# Edits to a minibinder on the Spt5 surface

The surface covered here is a groove on the transcription elongation factor Spt5, lined by two helices and an exposed strand edge. Its floor is largely greasy, with charged residues around the rim. The binder, a 72-residue minibinder, lays its fourth strand along the target's edge strand and rests its second helix beside it. All structures and outcomes below are computed predictions; none has been measured.

Target, Spt5: MIYAIKTIIGRENVVLDSMAGKVKVQGLDVKAFFHPEEIRGYIFVEGELKDIETVIKEIPHARGIIRKEVSIGEIKRFLEPKKVDIEMNEGDIVEVIGGPFKGEKGKVKRYNDVKSEITIELIEVTVPIPVTVNARLVKIIEKK

Starting binder: QKKKKKKKYFKFDLKIKTNGNEIRIPIFSPPDFPDFVYLKVFNLKKPLFTFFVSKKKKSKLFLLLLKNILNQ

This is the structural model for those sequences.
């Protein structure tokens, strides 16, 4: 069974290391810890819920367990590299297909492929305010 | 002089090159945790994820990782 543990953002690997030490000392039935870099503030732990609850007690920067079991299928997408069929370049015109800016069009200003985030400058606004969204929430509509 | 904290880490560095990708998996076997391995997975120097995995117990997470790497 797999559960997510909330952590302080940026402390995920520290929490992972601390919990691993506790599993060793106490002999808990925990099989794996997993931190995908694209997800901040969470780590995944495979094991028995009672043992996972024990391991997180008094661990600095750990904020609790999400008690809903995470299916293996939900985790599979985090193990796959995010690929776009076409590289997004500065100057490309995109449309936001989800989130609060859905339907807006923008010009690509930069793309962070590590975080899978794209910064766009909305075209149809008076003030050119950059907006950063997840790259999966946009589609290319015009290459420069 | 304080160089008495010598730790022996067993280290592998698995590389797989296909179609413009280079998957690297440095694997560490820390001496303080002999029943576990520590691994990081990279593609073209980009870090993807970190595992700390039991050697003795079957892990569905680790099997999923291996399937994804081997099947691309």
């Amino acid at each position: 069974m797999i559960y997510a543990i909330k952590t302080i953002i940026g402390r995920e690997n520290v929490v992972l290391d601390s919990m691993a030490g506790k599993v060793k000392v106490q002999g808990l039935d925990v099989k794996a810890f997993f931190h995908p870099e694209e997800i901040r503030g969470y780590i995944f732990v495979e094991g028995e819920l009672k043992d996972i609850e024990t391991v997180i007690k008094e661990i600095p920067h750990a904020r609790g367990i999400i008690r809903k079991e995470v299916s293996i299928g939900e985790i599979k997408r985090f193990l796959e590299p995010k690929k776009v069929d076409i590289e997004m370049n500065e100057g490309d015109i995109v449309e936001v297909i989800g989130g609060p800016f859905k339907g807006e069009k923008g010009k690509v200003k930069r793309y962070n492929d590590v975080k899978s985030e794209i910064t766009i400058e909305l075209i149809e606004v008076t003030v050119p305010i950059p907006v950063t969204v997840n790259a999966r929430l946009v589609k290319i509509i015009e290459k420069k | 002089q304080k160089k008495k904290k010598k730790k022996k880490y067993f280290k592998f560095d698995l590389k797989i090159k296909t179609n413009g990708n280079e998957i690297r998996i440095p694997i560490f076997s820390p001496p303080d945790f002999p029943d576990f391995v520590y691994l990081k997975v990279f593609n073209l120097k980009k870090p993807l994820f970190t595992f700390f995995v039991s050697k003795k117990k079957k892990s569905k997470l680790f099997l999923l990782l291996l399937k994804n790497i081997l099947n691309q």

In the starting model, the binder's L48, T50, F52 and S54 pair through their backbones with the target's E37, H35, F33 and K31. Between these pairs, F49 lies against the target's F34, P36 and L79, and F51 against F34 and L79. F52 also reaches L16 and A20 on a target helix. From the binder's helix, L61 and L64 cover I2, F34, I72, I75, K76 and L79. At the rim, K57 forms a salt bridge with D29, and S59 hydrogen-bonds to E46.

## Round 1: F49H and T50A

Against the target, the F49H, T50A variant is predicted to perform worse than the parent sequence, here the starting design. Both residues sit on strand 4. F49 touches the target's F34, P36 and L79, while T50 pairs through its backbone with H35. Neither new residue is placed with confidence. Histidine is smaller and more polar than phenylalanine, which probably suits this greasy patch less well, though T50A may share the blame. The parent is unchanged.

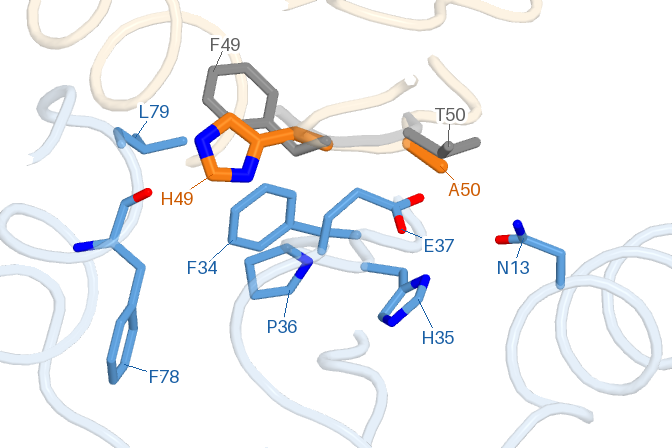
Close-up of F49H and T50A laid onto the earlier pose, with the old side chains gray, the new ones orange and target residues N13, F34, H35, P36, E37, F78 and L79 blue. Here and below, any dashes link polar atoms that lie close in one sampled model; the discussion ignores those that don't recur across predictions.

## Round 2: K46R and L48I

The predicted effect of K46R with L48I on binding is null: the pair comes out about level with the parent. K46, at the start of strand 4, has no steady target contact as lysine or as arginine. L48 pairs with the target's E37 through its backbone, and isoleucine keeps that bond. Elsewhere, the binder's I23 and Q72 now touch P81, with no visible benefit. The likely reason for the tie is that both swaps preserve the character of the side chain. Neither edit is carried forward.

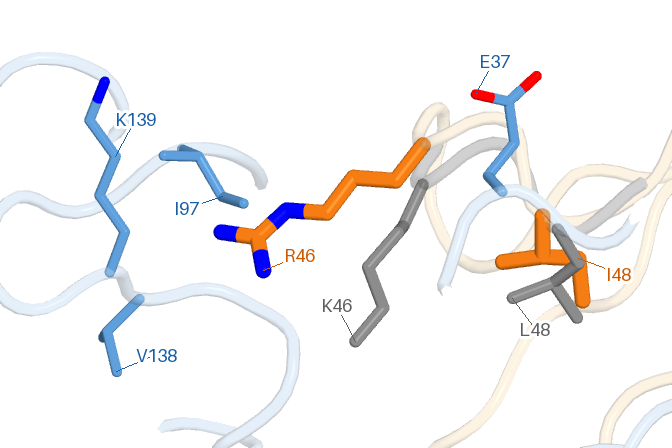
Close-up of K46R and L48I, with the old binder laid onto the new pose and target residues E37, I97, V138 and K139 drawn.

## Round 3: D32K and S59F

For the D32K, S59F variant, the predicted strength of binding shrinks greatly. Both positions are in binder loops. D32 makes a backbone hydrogen bond to the target's K24, and S59 hydrogen-bonds to E46; neither replacement has a reliable modelled position. One plausible reason is lost polar matching, since lysine brings a like charge towards K24 and phenylalanine's side chain cannot hydrogen-bond to E46. The two effects cannot be separated, and the parent stays as it was.

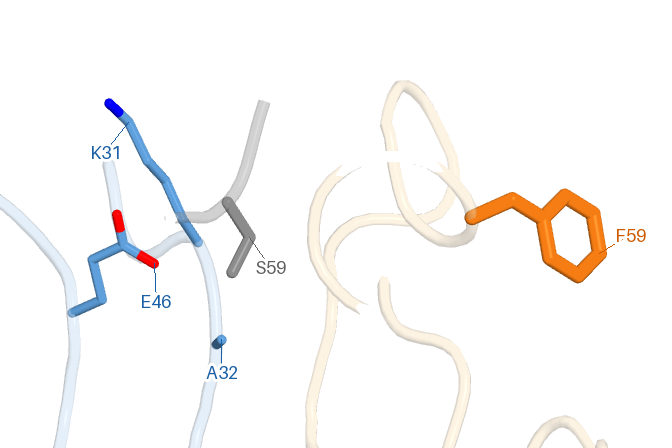
Close-up of S59F laid onto the earlier pose, with target residues K31, A32 and E46 drawn.

## Round 4: P47V, F51L and F52I

The sequence containing P47V, F51L and F52I is predicted to bind the target more tightly than the parent. All three residues lie on strand 4. V47 still touches the target's E37. L51 keeps F34 but gives up L79. I52 retains L16, A20 and F33, along with its backbone pairing to F33. New contacts appear from F36 to F33 and from T50 to L16. Perhaps the smaller aliphatic side chains fill this greasy strip with less crowding than phenylalanine, but no single edit can be credited. All three join the parent sequence.

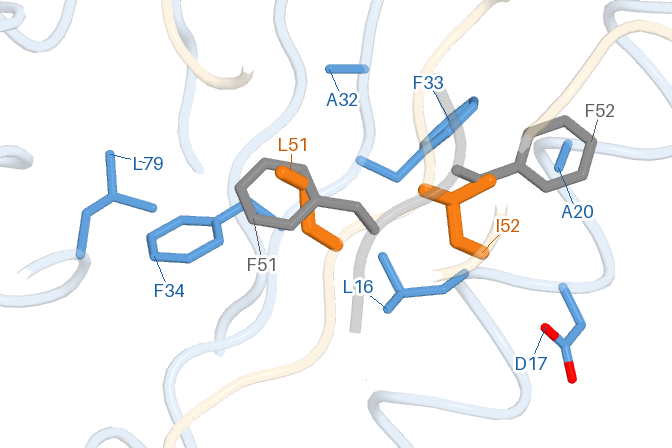
Close-up of F51L and F52I, with target residues L16, D17, A20, A32, F33, F34 and L79 drawn.

## Round 5: L48R and L61A

Against the target, the L48R, L61A variant is predicted to perform far worse than the parent sequence. L48 pairs with the target's E37 and touches P81. L61, on helix 2, covers I2, A32, F34 and I75, with a backbone hydrogen bond to E46. Confidence in the placement of both is lost. Alanine is probably too small to fill the space leucine occupies, although this round alone cannot clear L48R. Neither edit is kept.

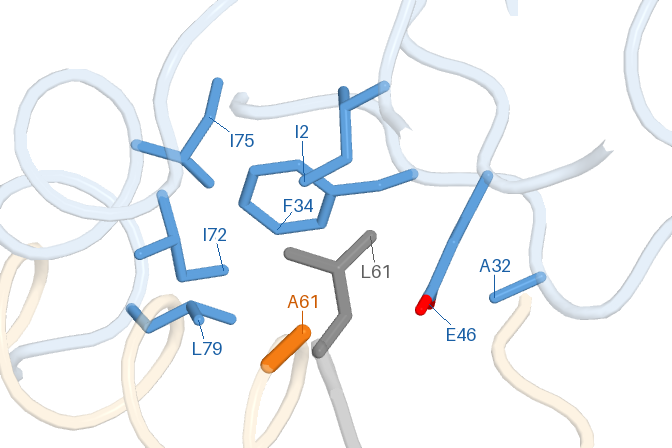
Close-up of L61A laid onto the earlier pose, with target residues I2, A32, F34, E46, I72, I75 and L79 drawn.

## Round 6: K58S and L61N

The predicted effect of K58S with L61N on binding is strongly unfavorable. K58, in the loop before helix 2, only grazes the target's K31 and E46, whereas L61 sits among I2, A32, F34 and I75. Neither new residue settles into a trustworthy position. Asparagine's polar side chain is likely a poor match for those greasy neighbors, making L61N the more probable culprit, though not a proven one. The parent carries on unaltered.

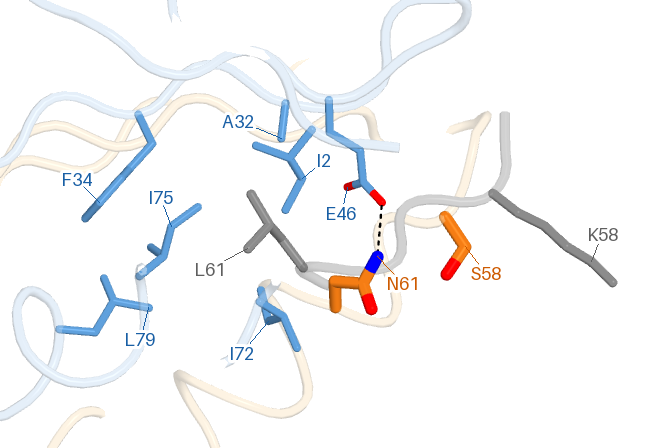
Close-up of K58S and L61N, with target residues I2, A32, F34, E46, I72, I75 and L79 drawn.

## Round 7: I23L and L48R

For the I23L, L48R variant, the predicted strength of binding persists, about equal to the parent's. On strand 2, L23 loses the contact I23 had with the target's P81. On strand 4, R48 keeps the backbone pairing with E37, and its side chain gains a hydrogen bond to the backbone of F78. That gain may offset the lost greasy contacts. Arginine at 48 is therefore tolerable here, which shifts suspicion for Round 5 towards L61A. The parent is retained.

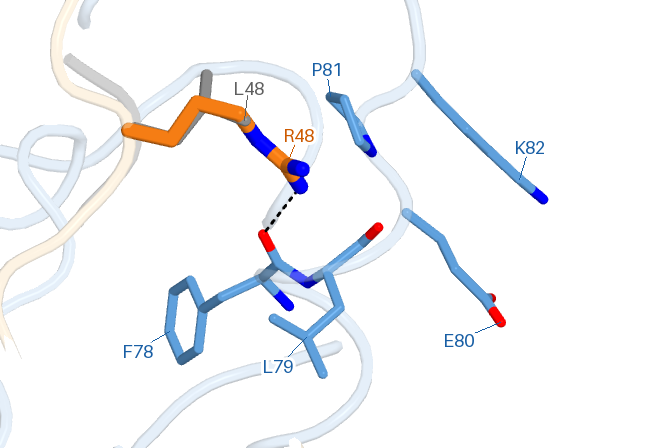
Close-up of L48R, with target residues F78, L79, E80, P81 and K82 drawn.

## Round 8: L51W and I52M

The sequence containing L51W and I52M is predicted to bind the target far more loosely than the parent. L51 rests on the target's F34; its neighbor I52 touches L16, A20 and F33 and pairs with F33 through the backbone. Neither replacement is modelled with confidence. Tryptophan's bulk is a reasonable suspect at 51, but the contribution of methionine at 52 remains unknown. Both edits are dropped.

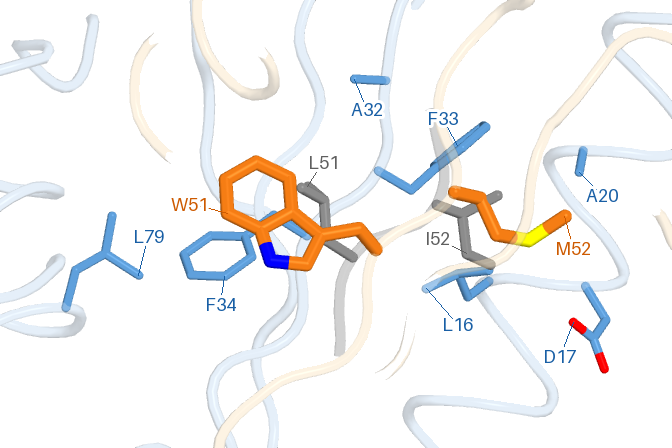
Close-up of L51W and I52M, with target residues L16, D17, A20, A32, F33, F34 and L79 drawn.

## Round 9: F33I and L61I

Against the target, the F33I, L61I variant is predicted to perform better than the parent sequence. In its loop, I33 still touches the target's A20 but no longer G21. On helix 2, I61 keeps I2, F34 and I75 while losing A32 and the backbone bond to E46. K60 gains a contact with I72. With more contacts lost than gained, this list does not explain the improvement; it shows only that isoleucine is accepted at both places. Both edits enter the parent sequence.

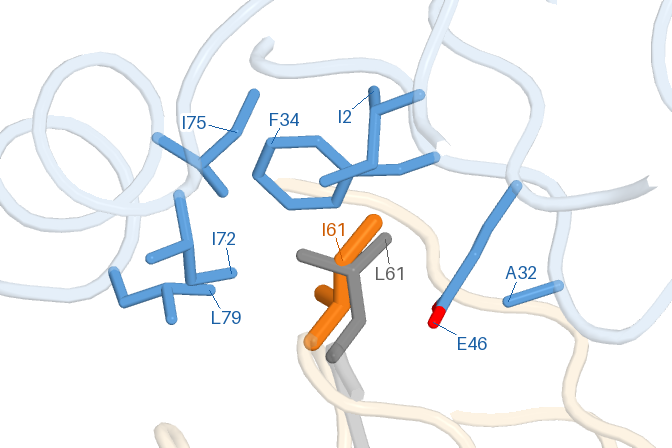
Close-up of L61I, with target residues I2, A32, F34, E46, I72, I75 and L79 drawn.

## Round 10: I23T and I52L

The predicted effect of I23T with I52L on binding is unfavorable. T23 loses the contact with the target's P81, while L52 keeps every listed partner of I52: L16, A20, F33 and the backbone pairing. The lost P81 contact is not a sufficient explanation, because I23L lost it too and held level. Threonine's extra polarity may contribute, but the cause stays open. The parent remains in place.

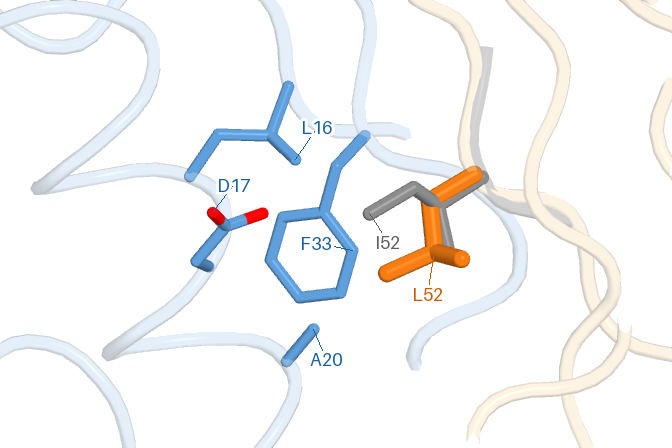
Close-up of I52L, with target residues L16, D17, A20 and F33 drawn.

## Round 11: I33T, F49K and V53D

For the I33T, F49K, V53D variant, the predicted strength of binding shrinks greatly. In the parent, I33 touches the target's A20, F49 covers F34, P36 and L79, and V53 meets A32. None of the three new residues has a dependable position. Each edit puts a polar or charged group where a greasy one faced greasy neighbors, which is the likely problem, though the shares cannot be divided. None is adopted.

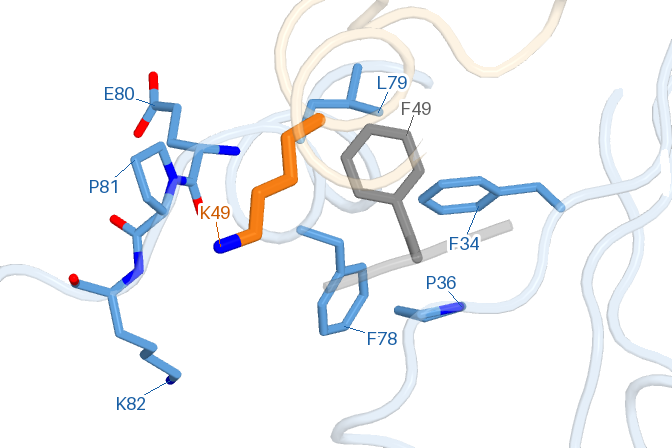
Close-up of F49K laid onto the earlier pose, with target residues F34, P36, F78, L79, E80, P81 and K82 drawn.

## Round 12: L48R and T50P

The sequence containing L48R and T50P is predicted to bind the target far more loosely than the parent. Both parent residues pair through their backbones, L48 with the target's E37 and T50 with H35, and neither replacement is confidently placed. Proline lacks the backbone N–H of other residues and fits poorly in a paired strand. Since L48R held level in Round 7, T50P is the likelier cause. The parent is not altered.

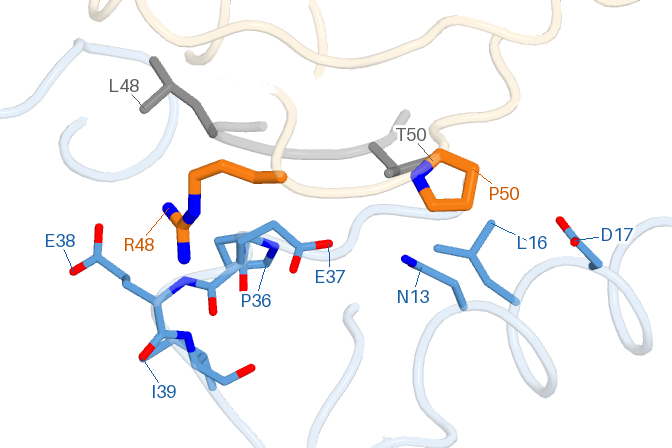
Close-up of L48R and T50P laid onto the earlier pose, with target residues N13, L16, D17, P36, E37, E38 and I39 drawn.

## Round 13: K46Y and L51I

Against the target, the K46Y, L51I variant is predicted to perform worse than the parent sequence. Position 46 has no steady target contact before or after, and I51 keeps L51's contact with F34. The one listed loss is elsewhere, between the binder's K60 and the target's I72. These contacts give little basis for choosing a cause. The parent stands.

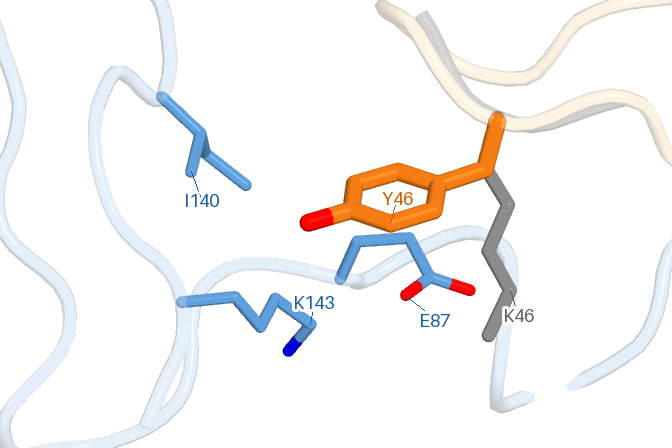
Close-up of K46Y, with the old binder laid onto the new pose and target residues E87, I140 and K143 drawn.

## Round 14: G20Y, K60I and I61V

The predicted effect of G20Y, K60I and I61V on binding is unfavorable. G20, in a loop, gives up its backbone hydrogen bond to the target's S116, and Y20 merely brushes V84. On helix 2, I60 keeps its bond to E46 and its contact with I72, while V61 holds I2, F34 and I75 and adds L79 and E46. The helix contacts look intact, so tyrosine's bulk in place of glycine may be the trouble. All three edits are set aside.

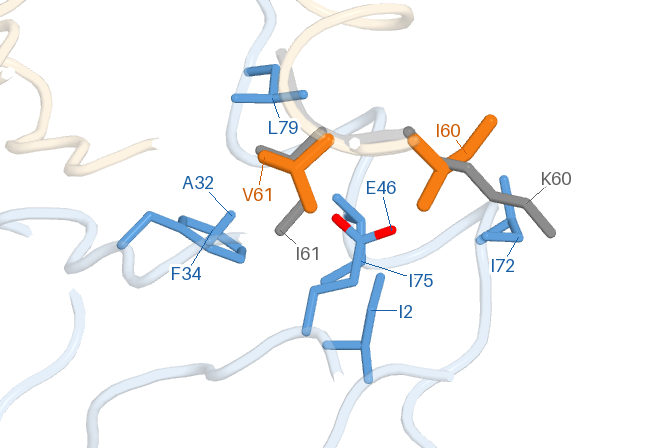
Close-up of K60I and I61V, with target residues I2, A32, F34, E46, I72, I75 and L79 drawn.

## Round 15: K4I and N21I

For the K4I, N21I variant, the predicted strength of binding persists, about level with the parent. Position 4, on helix 1, has no steady target contact in either form. N21, on strand 2, lies at the margin near the target's K82, V84 and I86; I21 instead touches P81. One more greasy contact at this edge seems to add little. The parent is left as it was.

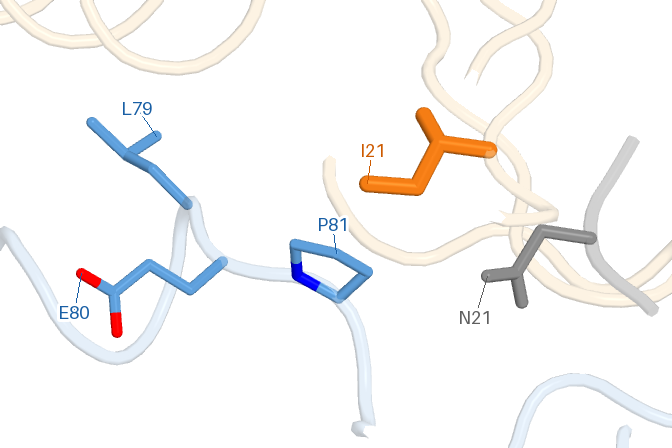
Close-up of N21I, with the old binder laid onto the new pose and target residues L79, E80 and P81 drawn.

## Round 16: F10L and K45G

The sequence containing F10L and K45G is predicted to bind the target more tightly than the parent. Both positions are in loops, and neither touches the target steadily before or after. The new contacts arise elsewhere: G20 bonds through its backbone to N134, N21 touches P81, and L44 meets R136. Glycine's flexibility might help the loop beside L44 settle, but that is a tentative reading, and F10L could matter as much. Both edits are carried forward.

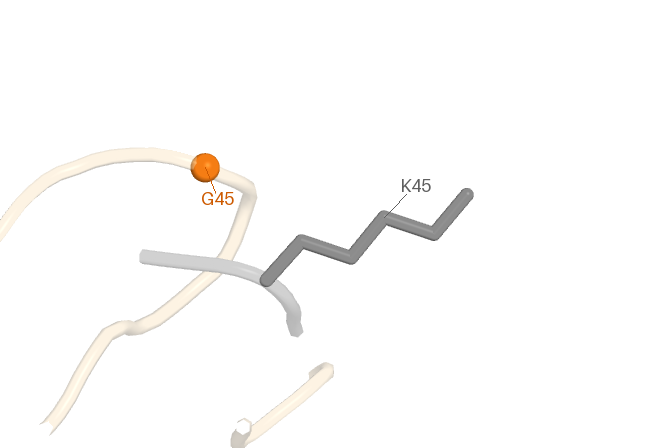
Close-up of K45G, where no target residue is close enough to be drawn.

## The resulting design

The Round 16 sequence is the overall best, and its predicted binding is far better than the starting design's. It carries F10L, F33I, K45G, P47V, F51L, F52I and L61I.

Final binder: QKKKKKKKYLKFDLKIKTNGNEIRIPIFSPPDIPDFVYLKVFNLGKVLFTLIVSKKKKSKIFLLLLKNILNQ

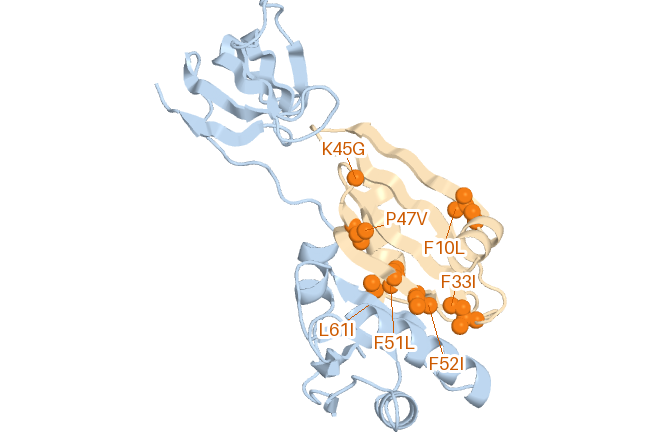
The whole final complex, with the target pale blue, the binder pale orange and the side chains that differ from the start shown as orange spheres.

## What this target wants from a binder

The predictions favor a binder whose strand 4 pairs along the target's K31 to E37 edge while presenting greasy side chains. Position 49 is best left as phenylalanine against F34, P36 and L79; histidine and lysine both appeared in weaker variants. At 51 and 52, leucine and isoleucine belong to the best design, and the other choices tried there did worse, always alongside another edit. Position 50 needs a residue that can pair in a strand, so proline is a poor prospect. Position 48 is more forgiving: isoleucine and arginine each appeared in a variant that held level.

On helix 2, position 61 favors a mid-sized aliphatic residue facing I2, F34 and I75. Isoleucine is in the best design, while the variants with alanine or asparagine fell far behind. Valine kept the contacts, but its variant also carried G20Y, so its own merit is unsettled. In the loop at 33, isoleucine against A20 looks preferable to threonine.

Around the rim, the sensible default is to keep the polar partners: K57 with D29, S59 with E46, and the backbone bond from G20. The main things to avoid are polar or charged groups over the greasy floor, and oversized side chains where the strand lies close. Finally, F10L and K45G are a reminder that edits away from the interface can accompany a predicted gain that direct contacts do not fully explain.